Designing an antibody Fv against an archaeal ACT domain protein

The starting design is an antibody Fv set against an archaeal amino acid-binding ACT domain protein, mostly on its strands and neighbouring loops. Every structure and outcome here is computed, and none rests on a binding measurement.

Target sequence: MDECIITQLSIFVNNEPGRLAAVAKTLEDCKVNMKACNLAESTEFGILRAIVDDPDAAAERLTAKGVIVKKTELVGVKISDVPGSLYRPAAALGEAGVNIEYGYAFTGKDVEGLLMRVDDPAKAVDVLKKAGLELIKGSEI

Starting design: VH: EVQLQQSGAELVKPGASVKISCKASGYDFTSVSMNWVKQSRGKSLEWIGYIKPRNGGTNYNQRFKGKATLTVDKSSSTAYIQLNSLTSEDSAVYYCARPELKPNPGLAYWGQGTSVTVSS VL: DIVMTQTTSSLSASLGDRVTISCRASQDIQDILNWYQQKPDGTVKLLLYYADLLDSGVPSRFSGSGSGTDYSLTISNLEPEDIATYYCQQSYDKQRTFGGGTKLEIK

Folding the sequences together gives this model.
């Protein structure tokens, strides 16, 4: 079960001029390699969601630089670019009562799929496996 | 040390207006928003709105548009809330509050509160 | 408006107990939830922000959890100074809203 849990960094940024650029500079200075990212916005701030190489070390380095960051658990499902690829995982989770809070595409060297934040990651893993879906392992990203 | 010092209690008649001050010290007044919160006796906290001292930009709770007006005086590092056309429903404690200087969504510093009593 | 619901309005516990206070949002607020403590004298203090991050100087016996729409505040090893009313509040939407509060009393 833990091998199918993917760690995202969730980085809080102010919606002030230059603040996102400052966080990006800090990532560069800390040698954090982003494999994927997504910016979620509210009216005064955003959450930069990032998939990085060593999330524990990256979070420690970012925190030492004064960046507010937390680690967030995601579940990834491998999908193809054919019609219906998103429907099956969404329907399986919905039928099982697992809420998808958000999701975004991930394209790596050898893996492609949908990363999702869900309210119950362990249940989501179990449900998706029982539905015959192939999950993205943390080691694959 | 960060302090938010509010003006004293107000006893006012229905239909009148009142203006409450919140004097900030111990930080750069223009660096973060100033928020205002209402609490009627025995009830929950209710967000009124905020003002950004740097540019005067405001964001109001829809329920308080027309009731409350937020302003600042940068030269004195003071935020104000004006309440108009007072009724007994406006009787409450009013707080000013600001977030941390580091970006976070919480209101880390609060004034002591100003009691407003509207009585006929 | 996003409605924040604290279904428990009043709670009694003994010193040293562990208590959990619940807060539910009417929609997903993406962890942008804060917890405040209001003492009986009216003093308000930020405890947690971003659902589970402690504000400066807050004792580690306070902790937060949850995601999406369901959040909670846990106080371990209750102390006398924990007598207060606890409010959740979302900052995800520009129309900030508070929960109704949970009053904690110590037996």
């Amino acid at each position: 079960m833990d091998e199918c849990i993917i760690t995202q960094l969730s980085i809080f940024v102010n919606n002030e001029p230059g603040r996102l650029a400052a966080v990006a500079k800090t990532l560069e200075d800390c040698k954090v390699n982003m494999k994927a990212c997504n910016l979620a916005e509210s009216t005064e701030f955003g959450i930069l969601r990032a998939i990085v190489d060593d999330p524990d070390a990256a979070a420690e380095r970012l925190t030492a630089k004064g960046v507010i960051v937390k680690k967030t658990e995601l579940v990834g499902v491998k999908i193809s670019d054919v019609p219906g690829s998103l429907y099956r995982p969404a329907a399986a989770l919905g039928e099982a009562g697992v809420n998808i809070e958000y999701g975004y595409a991930f394209t790596g060297k050898d893996v492609e799929g949908l990363l999702m934040r869900v309210d119950d990651p362990a249940k989501a893993v179990d449900v998706l496996k029982k539905a015959g879906l192939e999950l993205i392992k943390g080691s694959e990203i | 040390e960060v302090q938010l010092q509010q003006s004293g209690a107000e006893l006012v008649k229905p239909g009148a207006s009142v203006k409450i001050s919140c004097k900030a010290s111990g930080y750069d007044f223009t660096s973060v928003s100033m928020n205002w919160v209402k609490q009627s006796r025995g009830k929950s906290l209710e967000w009124i709105g905020y003002i950004k001292p740097r540019n005067g930009g405001t964001n109001y709770n829809q329920r308080f548009k027309g009731k409350a007006t937020l302003t600042v005086d940068k030269s004195s590092s003071t935020a104000y809330i004006q309440l108009n056309s007072l009724t007994s429903e406006d009787s409450a404690v009013y707080y000013c509050a600001r977030p941390e200087l580091k970006p976070n969504p919480g209101l880390a510093y609060w004034g002591q509160g100003t009691s407003v009593t509207v009585s006929s | 408006d996003i409605v924040m619901t604290q279904t428990t309005s009043s709670l009694s516990a003994s010193l040293g107990d562990r208590v959990t206070i619940s807060c539910r949002a009417s929609q997903d607020i993406q962890d942008i939830l804060n917890w405040y403590q209001q003492k009986p004298d009216g003093t308000v203090k930020l405890l947690l922000y971003y659902a589970d991050l402690l504000d400066s100087g807050v004792p580690s016996r306070f902790s937060g959890s949850g995601s999406g729409t369901d959040y909670s505040l846990t106080i371990s090893n209750l102390e006398p100074e924990d007598i207060a009313t606890y409010y959740c509040q979302q900052s995800y939407d520009k129309q900030r809203t508070f929960g109704g509060g949970t009053k904690l009393e110590i037996k």

Numbering runs sequentially along each chain rather than by an antibody scheme. Binder residues are marked VH or VL, and unmarked residues are the target's.

At the outset, VH CDR-H3 lies against Phe12, Asn14, Arg19 and Ile68, with VL Tyr49 and VL Tyr50 also covering Ile68. VL Asp31 forms salt bridges with Lys70 and Arg117, and VL Asp52 with Lys70. VH Tyr50 and VL Arg96 converge on Glu44. This design is the first running best.

1. VL p.Lys94Arg exchanges one positive side chain for another where CDR-L3 rests on Thr43. Should it be made, recognition of the target is predicted to continue much as before. The variant has no reliable pose, so its contacts are unknown, and the starting design stays.

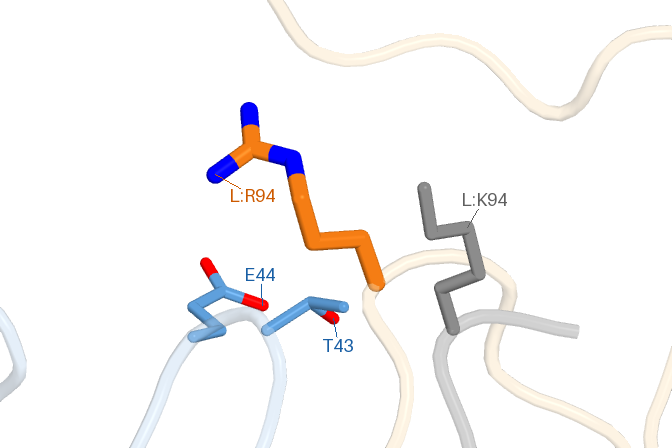
VL p.Lys94Arg near Thr43 and Glu44, with the old side chain gray, the new one orange and target residues blue. Each close-up shows one of several predicted models, with close polar atoms joined by dashes; the description keeps to bonds found in a majority of the models.

2. VH p.Ser31His enlarges a CDR-H1 residue that has no consistent contact with the target. It appears inconsequential for predicted binding and is not kept. The pose is uncertain, but the position may simply be too distant to matter.

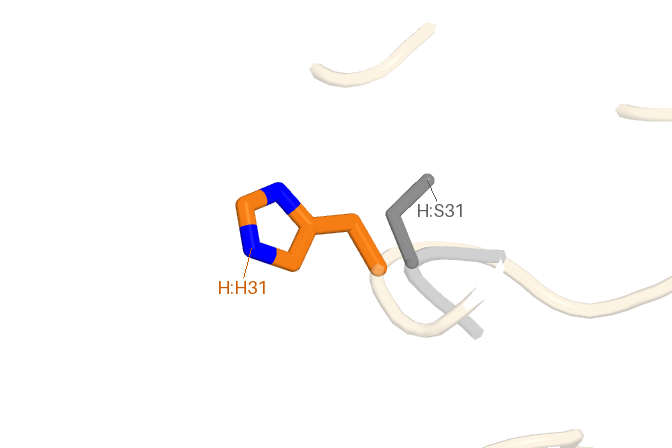
VH p.Ser31His, with no target residue close enough to draw.

3. VL p.Tyr49Asn shrinks a framework residue lying on Ile68, while VL p.Arg96Thr removes the charge paired with Glu44. Should both be adopted, the target is expected to be held about equally tightly. Neither is kept. No dependable pose emerges, though the result suggests that neither original contact is essential at this stage.

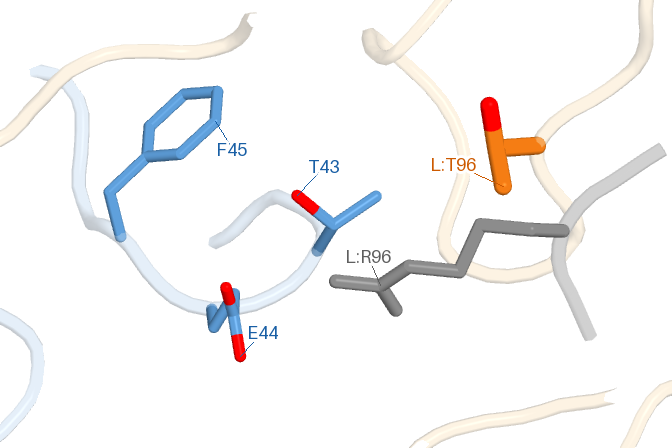
VL p.Arg96Thr near Thr43, Glu44 and Phe45.

4. VL p.Lys94Asn puts a short, neutral amide in place of the lysine against Thr43. Should it be made, predicted recognition will be essentially unaltered, so the lysine stays. The new contacts are unresolved, but with arginine and asparagine faring alike, charge seems to count for little here.

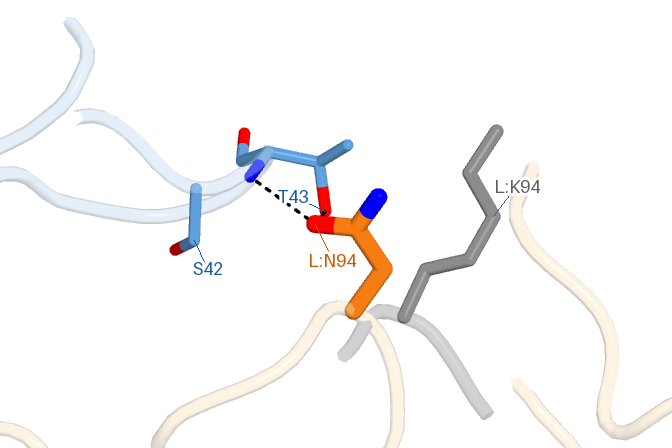
VL p.Lys94Asn beside Ser42 and Thr43.

5. VH p.Pro105Lys replaces the CDR-H3 proline that sits against Phe12. It appears detrimental to predicted binding and is dropped. The variant cannot be placed with confidence. A long, charged side chain may be a poor match for this hydrophobic surface.

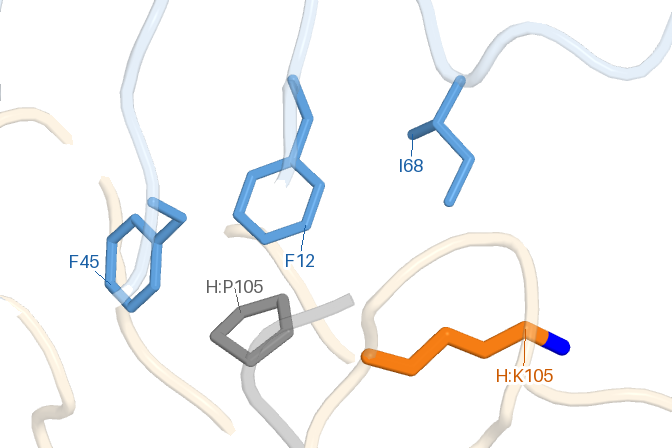
VH p.Pro105Lys laid onto the earlier design's pose, with Phe12, Phe45 and Ile68.

6. VH p.Leu101Tyr alters a residue with no regular target contact, and VL p.Leu53Gln one that only grazes Ile68. Should the pair be adopted, the modelled hold on the target will be about the same. The pose is unsettled and neither is retained. Both leucines are peripheral in this design, which may explain the indifference.

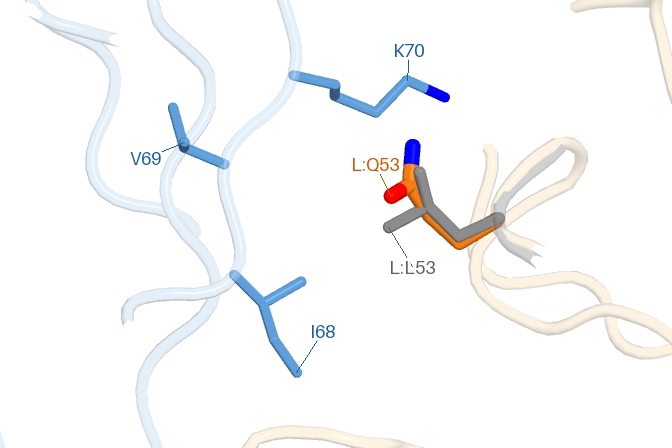
VL p.Leu53Gln laid onto the earlier design's pose, with Ile68, Val69 and Lys70.

7. VL p.Tyr92Asp swaps a CDR-L3 ring that brushes Ser42, Thr43 and Phe45 for a small acid. Should it be made, recognition is predicted to improve, and this becomes the running best. VL Asp92 only skims Glu41 and Ser42, but the Fv shifts. VH Ser33 and VH Asn35 now hydrogen-bond to Glu44, while VH Tyr50 loses that bond and VH Pro103 leaves Arg19. The aspartate's own contacts explain little, so removing the bulky ring may be what lets the Fv settle better.

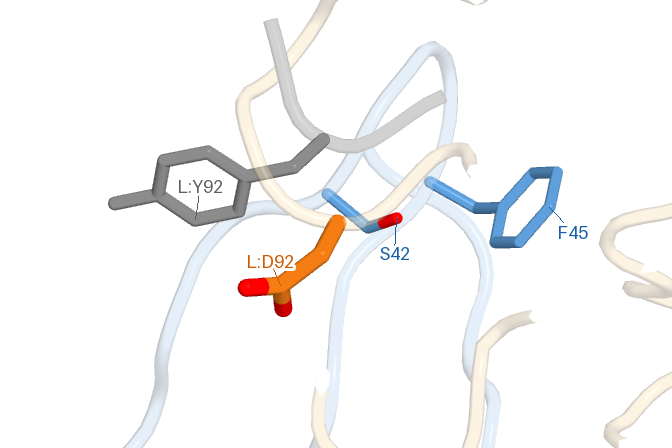
VL p.Tyr92Asp near Ser42 and Phe45.

8. VL p.Tyr50Glu changes a CDR-L2 residue that packs against Phe12, Ile68 and Lys70 and makes a backbone hydrogen bond to Lys70. It appears severely detrimental to predicted binding and is discarded. No trustworthy pose results. Glutamate could in principle pair with Lys70, but it probably cannot replace a broad aromatic face on these greasy side chains.

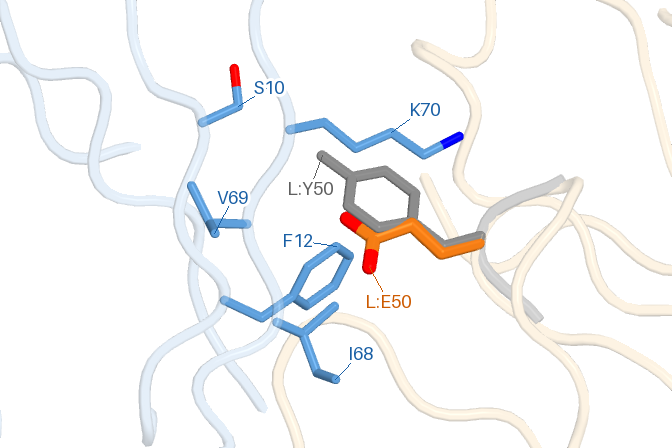
VL p.Tyr50Glu laid onto the earlier design's pose, with Ser10, Phe12, Ile68, Val69 and Lys70.

9. VH p.Tyr50Asp replaces a ring that lies on Thr43 and Glu44 and hydrogen-bonds to the Thr43 backbone. With it comes VH p.Pro105Arg, at the proline touching Phe12 and Phe45. Should they be adopted, the target is expected to be held more weakly, so both are left behind. The pose is unclear, and either could be responsible: the aspartate may repel Glu44, and the arginine again brings a long cation to a hydrophobic patch.

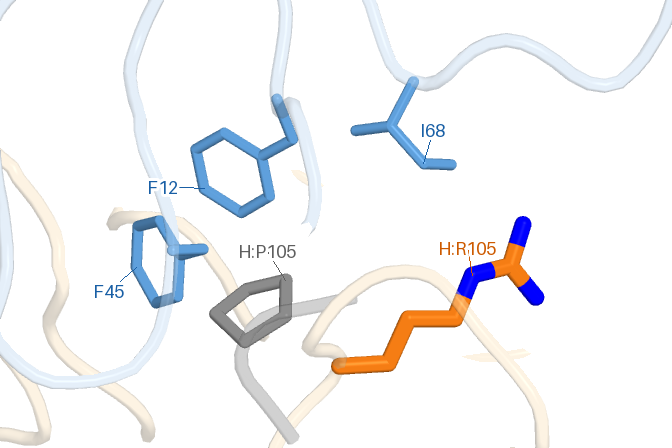
VH p.Pro105Arg with Phe12, Phe45 and Ile68.

10. VH p.Leu101Ile reshapes a side chain just in reach of Asn14, and VL p.Gln30Tyr replaces a hydrogen-bonding partner of Arg49. Should these be made, predicted recognition will deteriorate sharply. The running best stands, and the variant has no convincing pose. Crowding by the tyrosine is plausible, but its effect cannot be separated from that of the isoleucine.

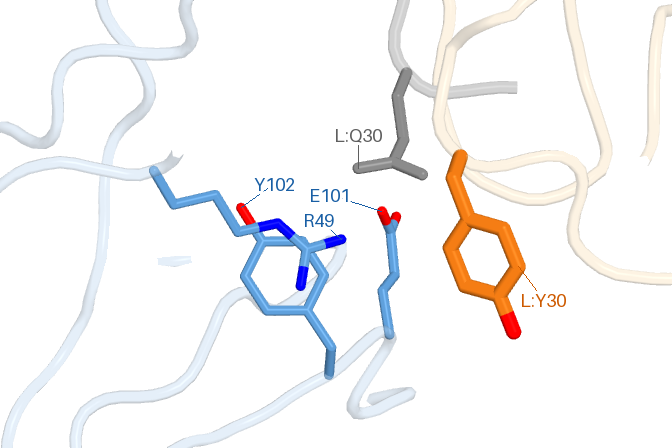
VL p.Gln30Tyr near the target's Arg49, Glu101 and Tyr102.

11. VH p.Pro103Asp introduces an acid where CDR-H3 meets Phe12, Val13 and Asn14. It appears strongly beneficial to predicted binding and is carried forward. VH Asp103 stays against Val13, hydrogen-bonds to the Asn14 backbone and forms a salt bridge with Arg19. The pose shifts, and VH Lys102 gains a backbone hydrogen bond to Asn14 and a salt bridge with Glu16. VH Tyr50 regains its bond to Glu44 as VH Ser33 and VH Asn35 let go. The short carboxylate probably anchors the loop by satisfying a backbone donor and a positive charge at once, which proline cannot do.

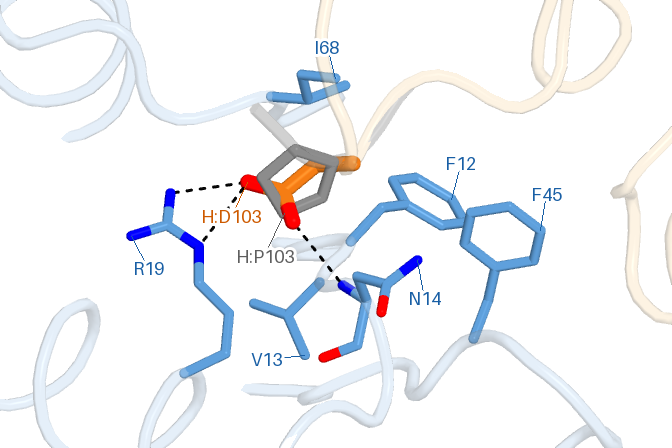
VH p.Pro103Asp among Phe12, Val13, Asn14, Arg19, Phe45 and Ile68.

12. VL p.Tyr50Glu is tried on this new running best, where the tyrosine covers Phe12 and Ile68 and keeps its backbone bond to Lys70. Should it be adopted, the target is predicted to be held far more weakly, so the tyrosine remains. Again no clear pose forms. The new CDR-H3 contacts apparently cannot make up for losing the ring.

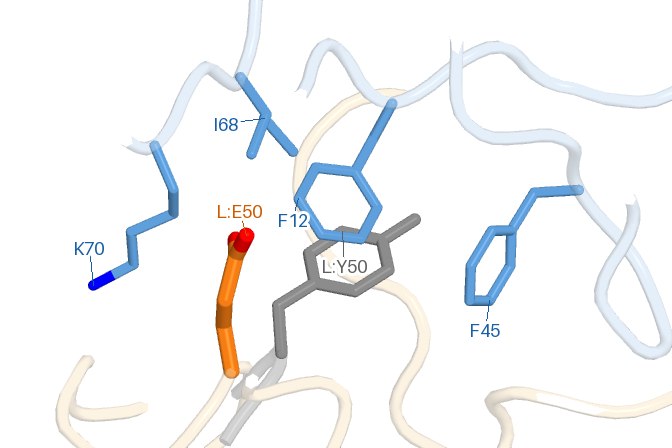
VL p.Tyr50Glu with Phe12, Phe45, Ile68 and Lys70.

13. VH p.Pro105Ser changes the proline now resting on Phe45, and VL p.Arg96Lys the arginine paired with Glu44. Should both be made, recognition is expected to improve, and the pair joins the running best. VH Ser105 still touches Phe45, and VL Lys96 keeps the salt bridge. Elsewhere, VL Gln30 settles against Ile47 and VL Asp93 hydrogen-bonds to Thr43. Slightly smaller residues may allow a closer fit, though neither replacement can be credited alone.

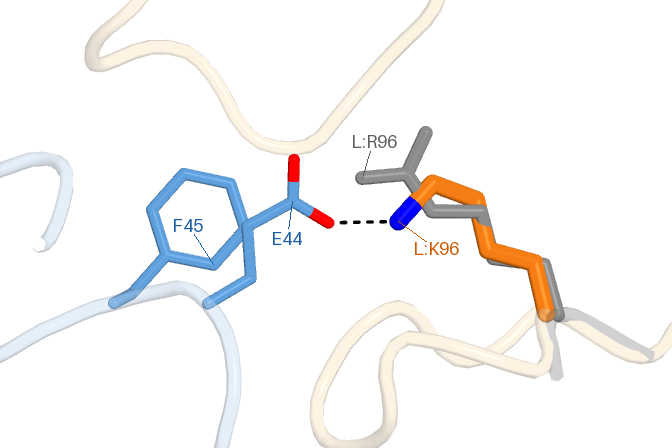
VL p.Arg96Lys beside Glu44 and Phe45.

14. VH p.Asp103Glu lengthens the acid that engages Val13, Asn14 and Arg19, while VL p.Asp92Asn neutralises a residue making backbone hydrogen bonds with Ser42 and Thr43. Together they appear highly detrimental to predicted binding and are set aside. VH Glu103 merely brushes Phe12, Glu44 and Ile68, and VL Asn92 keeps a backbone bond only to Thr43. VH Lys102 loses Asn14 and Glu16, and new packing elsewhere does not compensate. The extra methylene may dislodge the loop, although the VL replacement could contribute.

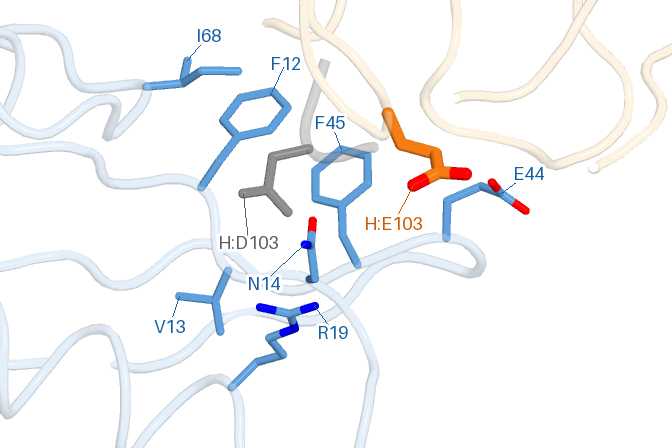
VH p.Asp103Glu with Phe12, Val13, Asn14, Arg19, Glu44, Phe45 and Ile68.

15. VH p.Asp103Gly removes the same acid from Val13, Asn14 and Arg19, and VH p.Ser105Leu enlarges the residue on Phe45. Should they be adopted, the modelled hold on the target will be much weaker, so neither is kept. VH Leu105 reaches Phe12, Phe45 and Ile68, but VH Gly103 only grazes Ile68. VH Lys52 and VH Lys102 lose their salt bridges with Glu16, and VL Tyr50 leaves Phe12. The added hydrophobic contact seemingly cannot pay for the lost polar network, and the leucine's bulk may itself be disruptive.

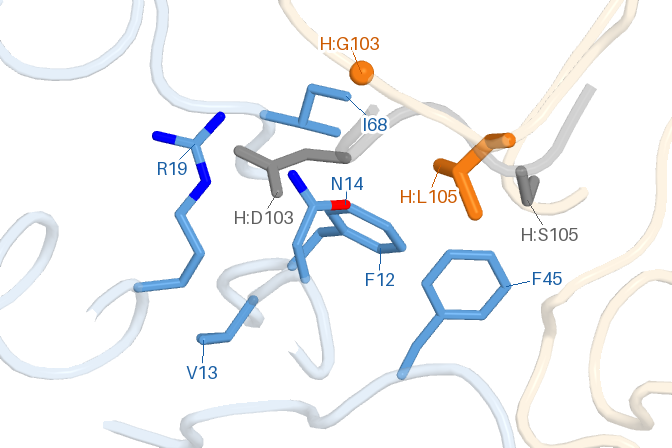
VH p.Asp103Gly and VH p.Ser105Leu with Phe12, Val13, Asn14, Arg19, Phe45 and Ile68.

16. VL p.Leu53Gly strips away a side chain that now leans on Lys70. Should it be made, predicted recognition will deteriorate greatly, and the leucine stays. The variant has no reliable pose. Since glutamine was tolerated in an earlier paired trial, the cause may be the loss of all bulk, or a floppier CDR-L2, rather than a strict need for leucine.

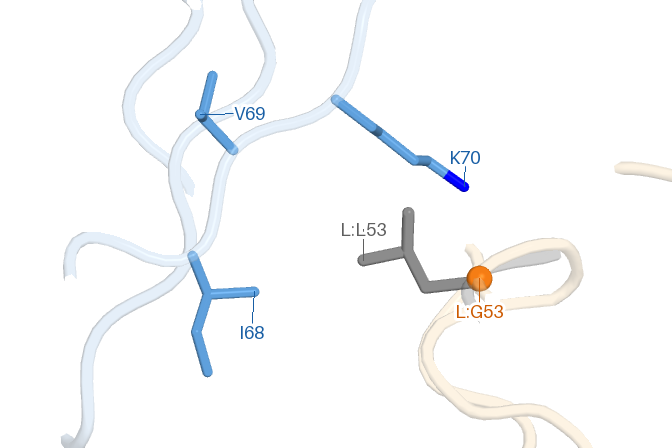
VL p.Leu53Gly laid onto the earlier design's pose, with Ile68, Val69 and Lys70.

17. VL p.Tyr49Asn shrinks the ring on Ile68, this time alongside VL p.Asp52Ser, which replaces a salt-bridge partner of Lys70. The combination appears inconsequential for predicted binding and is not taken up. VL Asn49 makes no lasting contact, VL Ser52 hydrogen-bonds to Lys70, and the bond from VL Asp93 to Thr43 disappears. Neighbours that also engage Ile68 and Lys70 probably cushion the change.

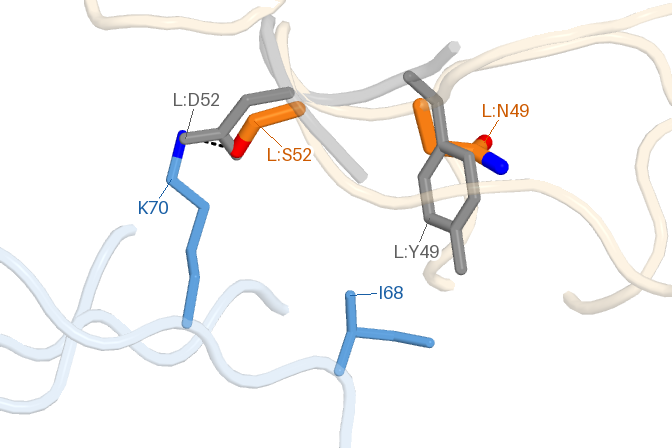
VL p.Asp52Ser and VL p.Tyr49Asn near Ile68 and Lys70.

The best design overall comes from trial 13 and carries VH p.Pro103Asp, VH p.Pro105Ser, VL p.Tyr92Asp and VL p.Arg96Lys. Its predicted binding is far better than at the start, and its interface is modelled with confidence.

Final design: VH: EVQLQQSGAELVKPGASVKISCKASGYDFTSVSMNWVKQSRGKSLEWIGYIKPRNGGTNYNQRFKGKATLTVDKSSSTAYIQLNSLTSEDSAVYYCARPELKDNSGLAYWGQGTSVTVSS VL: DIVMTQTTSSLSASLGDRVTISCRASQDIQDILNWYQQKPDGTVKLLLYYADLLDSGVPSRFSGSGSGTDYSLTISNLEPEDIATYYCQQSDDKQKTFGGGTKLEIK

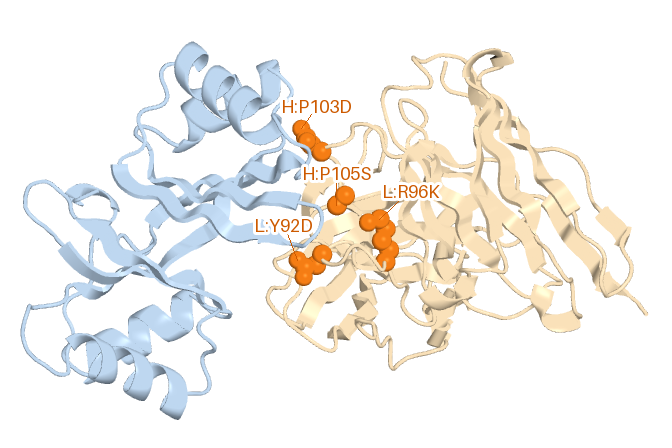
The whole final complex, with the target pale blue, the binder pale orange and side chains that differ from the start as orange spheres.

So what does this target want? Most clearly, the predictions favor a short acid at VH 103, bridging Arg19 and the Asn14 backbone, and an aromatic ring at VL 50, covering Phe12 and Ile68. They also favor aspartate over tyrosine at VL 92, a real side chain at VL 53 and, less certainly, a small residue at VH 105 beside Phe45.

Around that core, the favored design matches charges. VH Lys52, VH Arg54 and VH Lys102 meet Glu16, while VL Asp31 meets Lys70 and Arg117. VH Tyr50 and VL Lys96 hold Glu44. VL 49, VL 52 and VL 94 look more forgiving, and the Glu44 salt bridge may be dispensable too.

The predictions argue against glutamate at VL 50, glycine at VL 53 and long positive side chains at VH 105. On evidence from paired replacements only, they also discourage lengthening or removing the VH 103 side chain, placing an acid at VH 50 and putting tyrosine at VL 30.